# Mutating a nanobody against a DUF2750 protein

The target, a DUF2750 domain-containing protein from the Rhizobium/Agrobacterium group: MKEESVSKIKQILPATENWYRVLGSKDAPQFERVIFWAIVNDGEGDVVVGVPRENIGVIGAVSEWLSDVAGYIEIEPSQVSWLAEHPEELEQYNLVWGEG

The starting nanobody: QVQLQESGGGLVQAGGSLRLSCTTSGFTDNINVISWFRQAPGEEREFVGAIPIPSGLTDYADSVKGRFTISRDNAKNTFYLQMNSLKTEDTAVYYCAAQQNLGGRFRRADSVDYWGQGTQVTVSS

Predicted structure:
Amino acid sequence: MKEESVSKIKQILPATENWYRVLGSKDAPQFERVIFWAIVNDGEGDVVVGVPRENIGVIGAVSEWLSDVAGYIEIEPSQVSWLAEHPEELEQYNLVWGEG
Amino acid sequence: QVQLQESGGGLVQAGGSLRLSCTTSGFTDNINVISWFRQAPGEEREFVGAIPIPSGLTDYADSVKGRFTISRDNAKNTFYLQMNSLKTEDTAVYYCAAQQNLGGRFRRADSVDYWGQGTQVTVSS
């Protein structure tokens, strides 16, 4: 049962490249810079998660928070505002919307 | 259109080493996890190890941990499985696998989006 799963961080490393997790909706995407990568076991299996600055210090169900993530993309920081204004350009990244 | 091609399989004595290669083509920029699975005769495909591309993290099945290493050639879209201290129970067909757009679990064969054709590794005693 999902509500009884306990997330455990198995590995964690600083991110070294310009990766962003993409959230929100297809028409209004949100971008958060990934500063750590982690492997988390949520009681049902291993999942790779990108940890943004906004989630530093938040303990517990990390994999549950990332269920709202459409995917991860590598882009230059200068591209973020443009992609936010032109979300149709995200089609090339195979993001999965609406399931978190 | 993602294509995966393994190479480097063969016959090796127990205790020996072998390096498998997986060359990727197509839309590899969208691949989030490259993994290796293996299948012995009469068995289901078994997870060997994975490298989630953005992270530099690697993860391995307990049965190969410390003996096998996955690495990436940044210039060639090629991934390697270095197999050391080989045992007869490592005999299997080894498959390169790819999984796109994370959110799913990566140790399961049913999470794989693309498979290679497989390469035979035979470890003799």

The target site combines hydrophobic strand residues (L13, W19, W37, I39, V47, V48, Y72), an acidic stretch (D42, E44, D46) and a flank running from Q92 to V96. All structures and outcomes here are computed, and none is measured.

Numbering is sequential along each chain and follows no antibody scheme. Mutations are always in the binder, and each candidate is built on and compared with the baseline, the best design so far.

## The strand face and acidic stretch

What do N30->Q, L57->W, G104->S and R108->T together do to the interaction? Binder N30 touches target N94, and L57 rests on target L13, W37, A38 and I39. G104 grazes target D46 and V47, while R108 hydrogen-bonds to the target's E44 backbone.

Prediction: They loosen it. No reliable pose emerges. Tryptophan may crowd position 57, but the four effects cannot be separated.

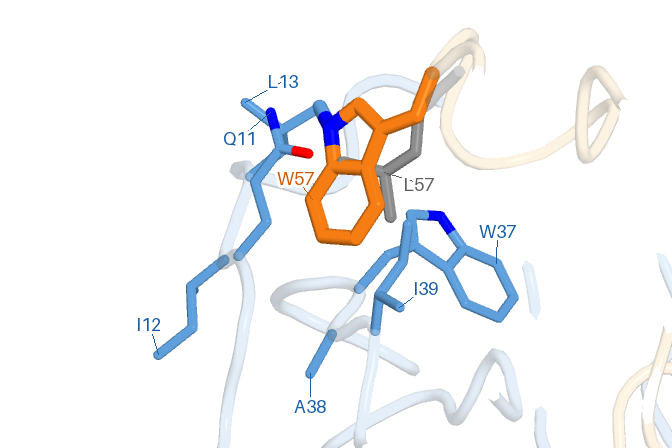
L57->W near target L13, W37 and I39, with the old side chain grey, the new one orange and target residues blue. Each close-up shows one of several predicted models, with close polar atoms joined by dashes; the discussion ignores those that don't recur across predictions.

Do D59->E, G103->R, R105->E and R107->I compromise recognition? Binder D59 touches target I39, and G103 grazes target V47. R105 forms salt bridges with target D42 and E44, as R107 does with target D46.

Prediction: Yes, recognition suffers. The complex cannot be modelled confidently. Removing both arginines and adding glutamate beside the acidic stretch plausibly turns attraction into repulsion.

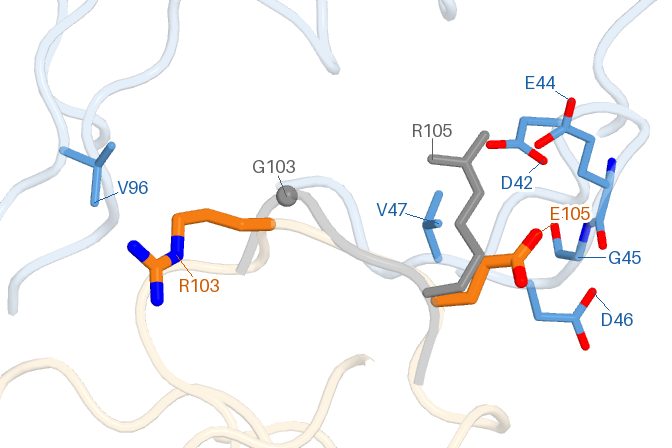
R105->E and G103->R with target D42, E44, D46 and V47.

How would F106->S change the interaction? The phenylalanine lies against target I39, D46, V47 and V48.

Prediction: It would weaken it. The binder finds no dependable placement, probably because small, polar serine cannot cover this largely hydrophobic patch.

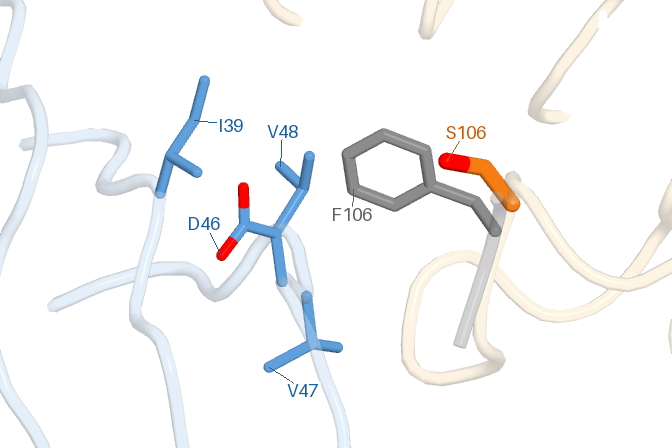
F106->S with target I39, D46, V47 and V48.

Is L57->K a gain, a loss or a wash? This CDR2 leucine sits among target L13, W37, A38 and I39.

Prediction: A loss. The pose becomes uncertain, and the likely cost is placing a charge among nonpolar groups.

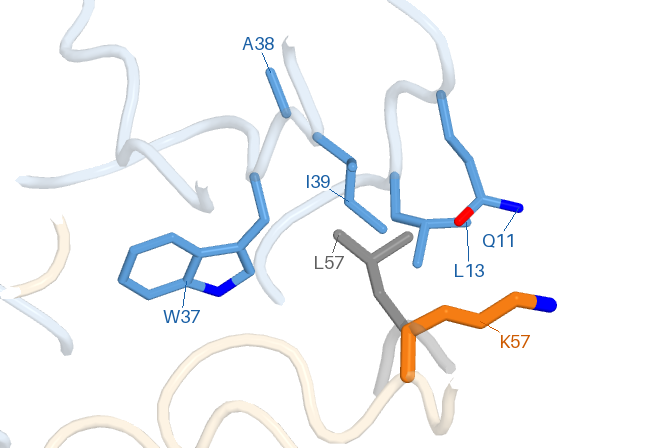
L57->K among target L13, W37, A38 and I39.

## Around target Y72 and V47

Does N32->L favour binding or disfavour it? This CDR1 asparagine has no lasting target contact.

Prediction: It favours binding and joins the baseline. Leucine meets target Y72, suggesting useful nonpolar contact with the ring. Binder D29 also reaches target Y93, although binder P54 loses its backbone hydrogen bond to target W37.

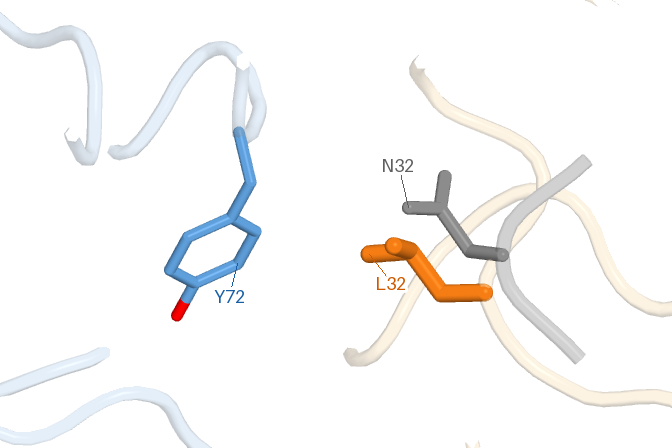
N32->L beside target Y72.

What does G104->V do to the interaction? This CDR3 glycine only brushes target D46 and V47.

Prediction: It tightens it and is carried forward. Valine itself merely grazes target V47, but binder L102 gains contact with target V69 and G71. The benefit may be indirect, with valine restricting a flexible loop.

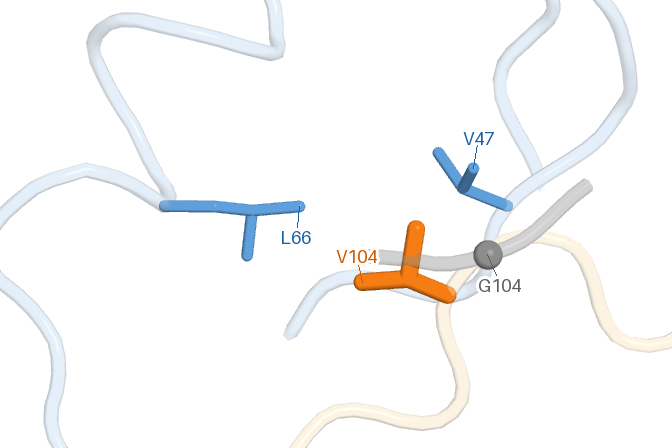
G104->V with target V47 and L66.

Does N101->R compromise recognition? The asparagine pairs backbone to backbone with target Y72 and hydrogen-bonds to the target's N94 backbone.

Prediction: Yes, recognition is compromised. Arginine lies against target V96 and makes neither bond, apparently a poor exchange in this baseline.

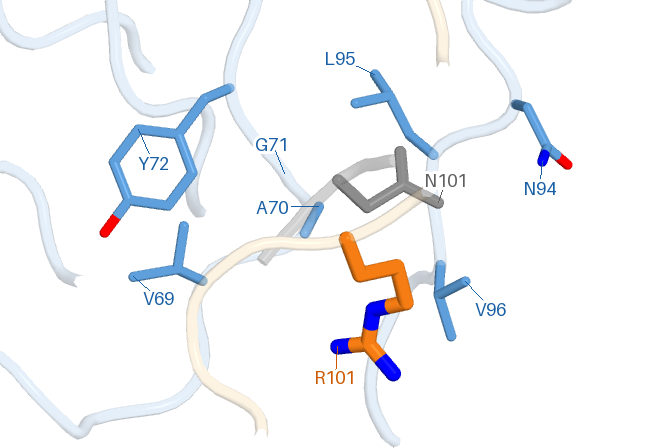
N101->R with target Y72, N94 and V96.

How would L32->K change the interaction? In the current baseline, the leucine touches target W19, W37 and Y72.

Prediction: It would weaken it. Lysine keeps target W19 and Y72 but loses W37, so it may cover this aromatic cluster less well here.

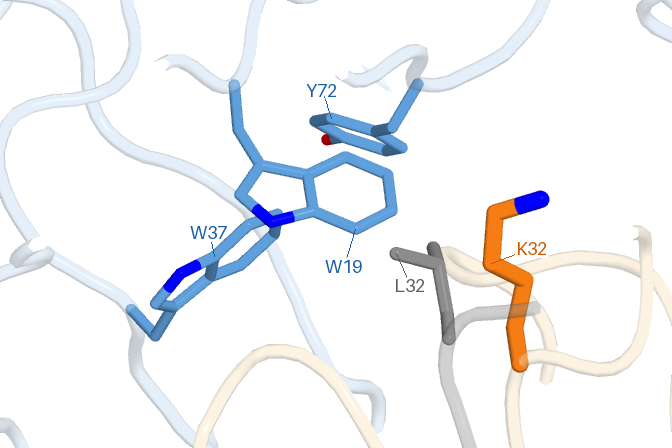
L32->K with target W19, W37 and Y72.

Taking L32->N, Q100->K, V104->G and R107->Y together: gain, loss or wash? Binder L32 touches that aromatic cluster, Q100 grazes target N94, V104 grazes target V47, and R107 forms a salt bridge with target D46.

Prediction: A large loss. N32 only brushes target W19, K100 still just grazes target N94, and G104 has no stable contact. Y107 touches target G45 and D46 without the salt bridge. Undoing both earlier gains probably compounds the loss of that charge pair.

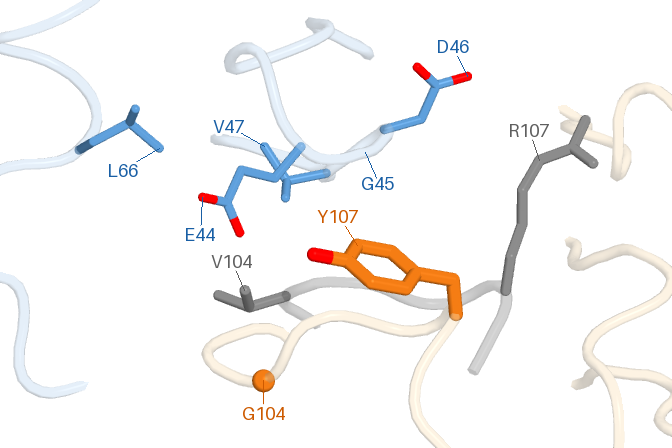
R107->Y and V104->G with target G45, D46 and V47.

## CDR3 and the acidic stretch

Do L32->K, P52->V, N101->R and R105->Y together favour binding or disfavour it? Binder L32 touches the aromatic cluster, P52 meets target V48, and N101 bonds to the backbones of target Y72 and N94. R105 pairs with target D42 and touches target V47.

Prediction: They favour binding, and all four enter the baseline. Y105 hydrogen-bonds to target D42 and lies along target E44, G45 and V47. K32 touches target W19 and Y72, bonding to the latter's backbone. V52 keeps target V48, R101 meets target V96, and binder N30 gains a bond to the target's Q92 backbone.

Since L32->K and N101->R each lose alone, either the other mutations outweigh them or they fit differently in combination. Tyrosine's broad contact is a plausible contributor, but its effect is not isolated.

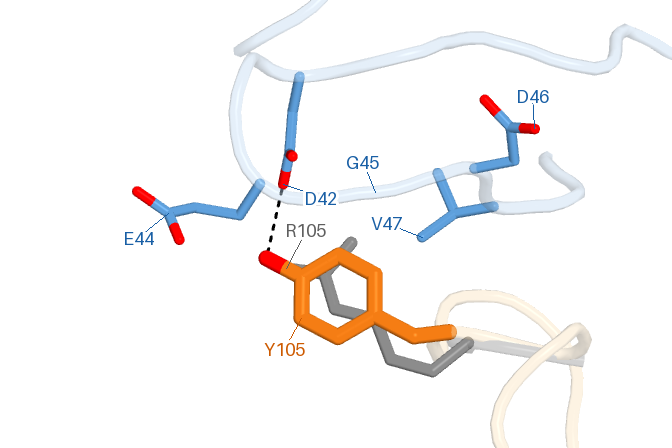
R105->Y with target D42, E44, G45 and V47.

What do L57->M, Q99->L, Y105->R and R107->G do to the interaction? Binder L57 touches target Q11, L13 and W37, while Q99 has no regular partner. Y105 lines the acidic stretch, and R107 pairs with target D46.

Prediction: They loosen it. M57 keeps hydrophobic contacts and R105 forms salt bridges with target D42 and E44, but neither L99 nor G107 engages the target. The new charge pairs may not make up for losing the tyrosine ring and the bridge to target D46.

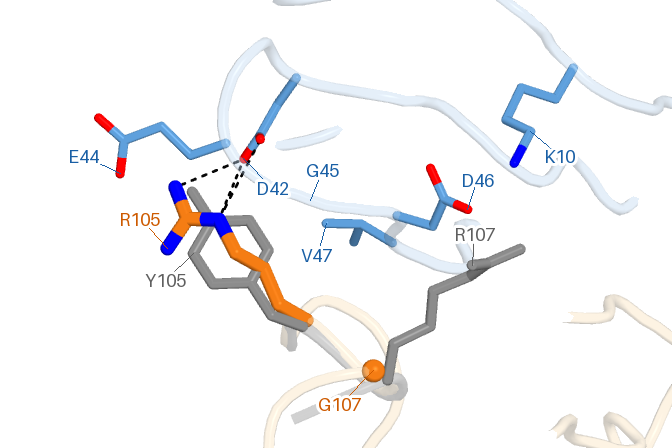
Y105->R and R107->G with target D42, E44 and D46.

Does R108->Y compromise recognition? In this baseline, the arginine has no persistent target contact.

Prediction: No, recognition is essentially unaffected, and the baseline stays. Tyrosine hydrogen-bonds to the target's E44 backbone, perhaps only replacing a bond to water.

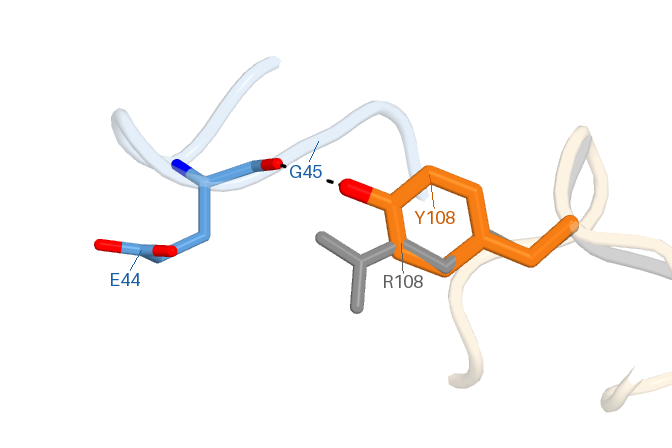
R108->Y beside target E44 and G45.

## CDR2 and CDR3 over the strands

How would S55->F change the interaction? The serine rests against target W37.

Prediction: It would weaken it. Phenylalanine touches target L13 as well as W37, but binder N30 loses target Y93 and binder K32 loses target Y72. The bulky ring may shift the binder at CDR1's expense.

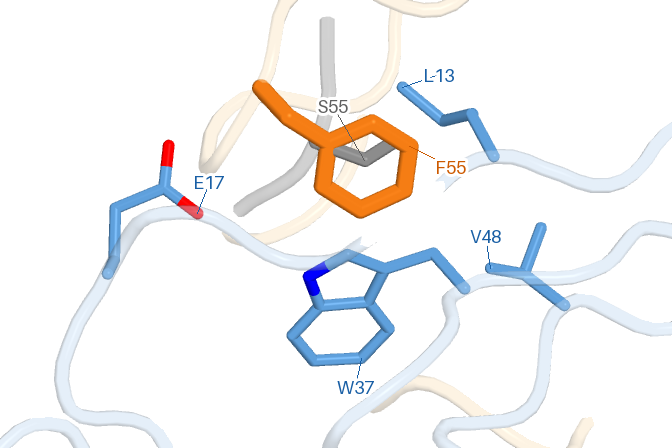
S55->F with target L13 and W37.

A quick check on F106->I: gain, loss or wash? The ring covers target I39, D46, V47 and V48, and the residue's backbone bonds to that of target D46.

Prediction: A loss. Isoleucine keeps the backbone bond and most neighbours but misses target V47. Hydrophobicity alone seems insufficient without the ring's size and shape.

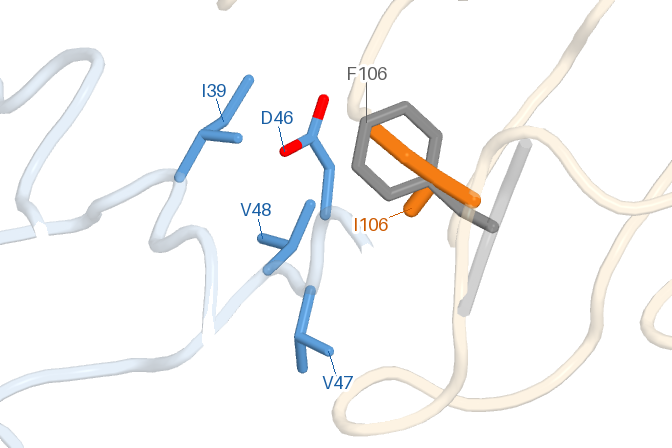
F106->I with target I39, D46, V47 and V48.

Does D59->Y favour binding or disfavour it? The aspartate touches target I39 and sits near the similarly charged target D46.

Prediction: Neither, it seems, so the baseline stays. Tyrosine keeps target I39 and hydrogen-bonds to target K10 and D46. Binder N30 meanwhile loses target Q92 and Y93, which may offset the local benefit.

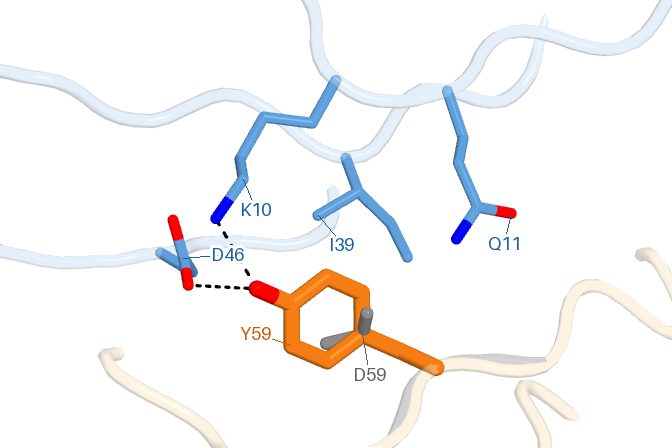
D59->Y with target K10, I39 and D46.

What does V104->I do to the interaction? The valine skims target D46, V47 and V48.

Prediction: Nothing notable; the interaction holds, and valine stays. Isoleucine skims the same residues, so its extra carbon probably finds little to bury.

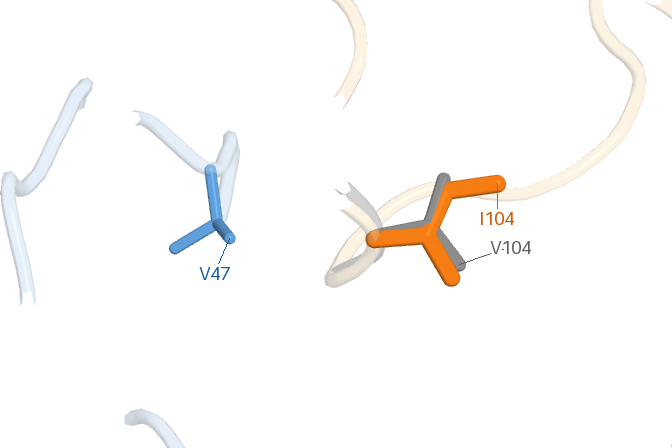
V104->I beside target V47.

Do N30->M, P54->Y, S55->Y and R107->T compromise recognition? Binder N30 engages target Q92, Y93 and N94. P54 touches target W19 and W37, S55 touches target W37, and R107 pairs with target D46.

Prediction: Yes, severely. Y55 reaches both target tryptophans and hydrogen-bonds to W19, but Y54 has no stable contact and M30 only grazes target N94. T107 bonds to the target's D46 backbone without a salt bridge. Crowding in CDR2 and lost polar contacts may both contribute.

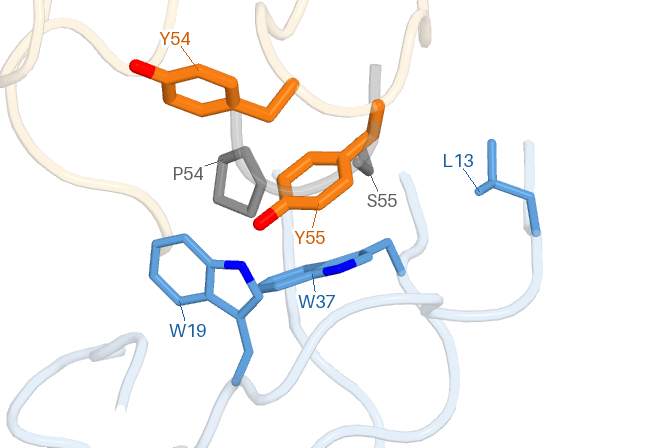
S55->Y and P54->Y with target L13, W19 and W37.

## The whole interface

The best design carries N32->K, P52->V, N101->R, G104->V and R105->Y. It is predicted to bind far better than the start, with a confidently modelled interface.

Its sequence: QVQLQESGGGLVQAGGSLRLSCTTSGFTDNIKVISWFRQAPGEEREFVGAIVIPSGLTDYADSVKGRFTISRDNAKNTFYLQMNSLKTEDTAVYYCAAQQRLGVYFRRADSVDYWGQGTQVTVSS

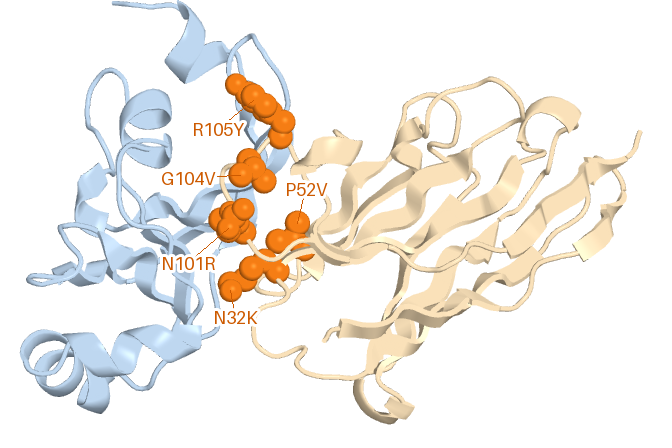
The final complex, with the target pale blue, the binder pale orange and side chains that differ from the start as orange spheres.

What does this target want from a binder?

The predictions favour hydrophobic cover over the strands, especially binder L57 on target L13 and W37, and binder F106 on target I39, V47 and V48. Binder V52, P54 and L102 extend that cover. Beside the acidic stretch, they favour keeping binder R107 and placing tyrosine at 105, although both positions are only ever changed alongside others.

Valine or isoleucine suits binder position 104. At 32, leucine is the favoured single mutation for reaching target Y72, while lysine there and arginine at 101 succeed only in combination. Added hydrogen bonds from tyrosine at 59 or 108 bring no clear gain.

The predictions argue against lysine at binder position 57, serine or isoleucine at 106, a bulky ring at 55, and combinations that give up the salt bridge to target D46.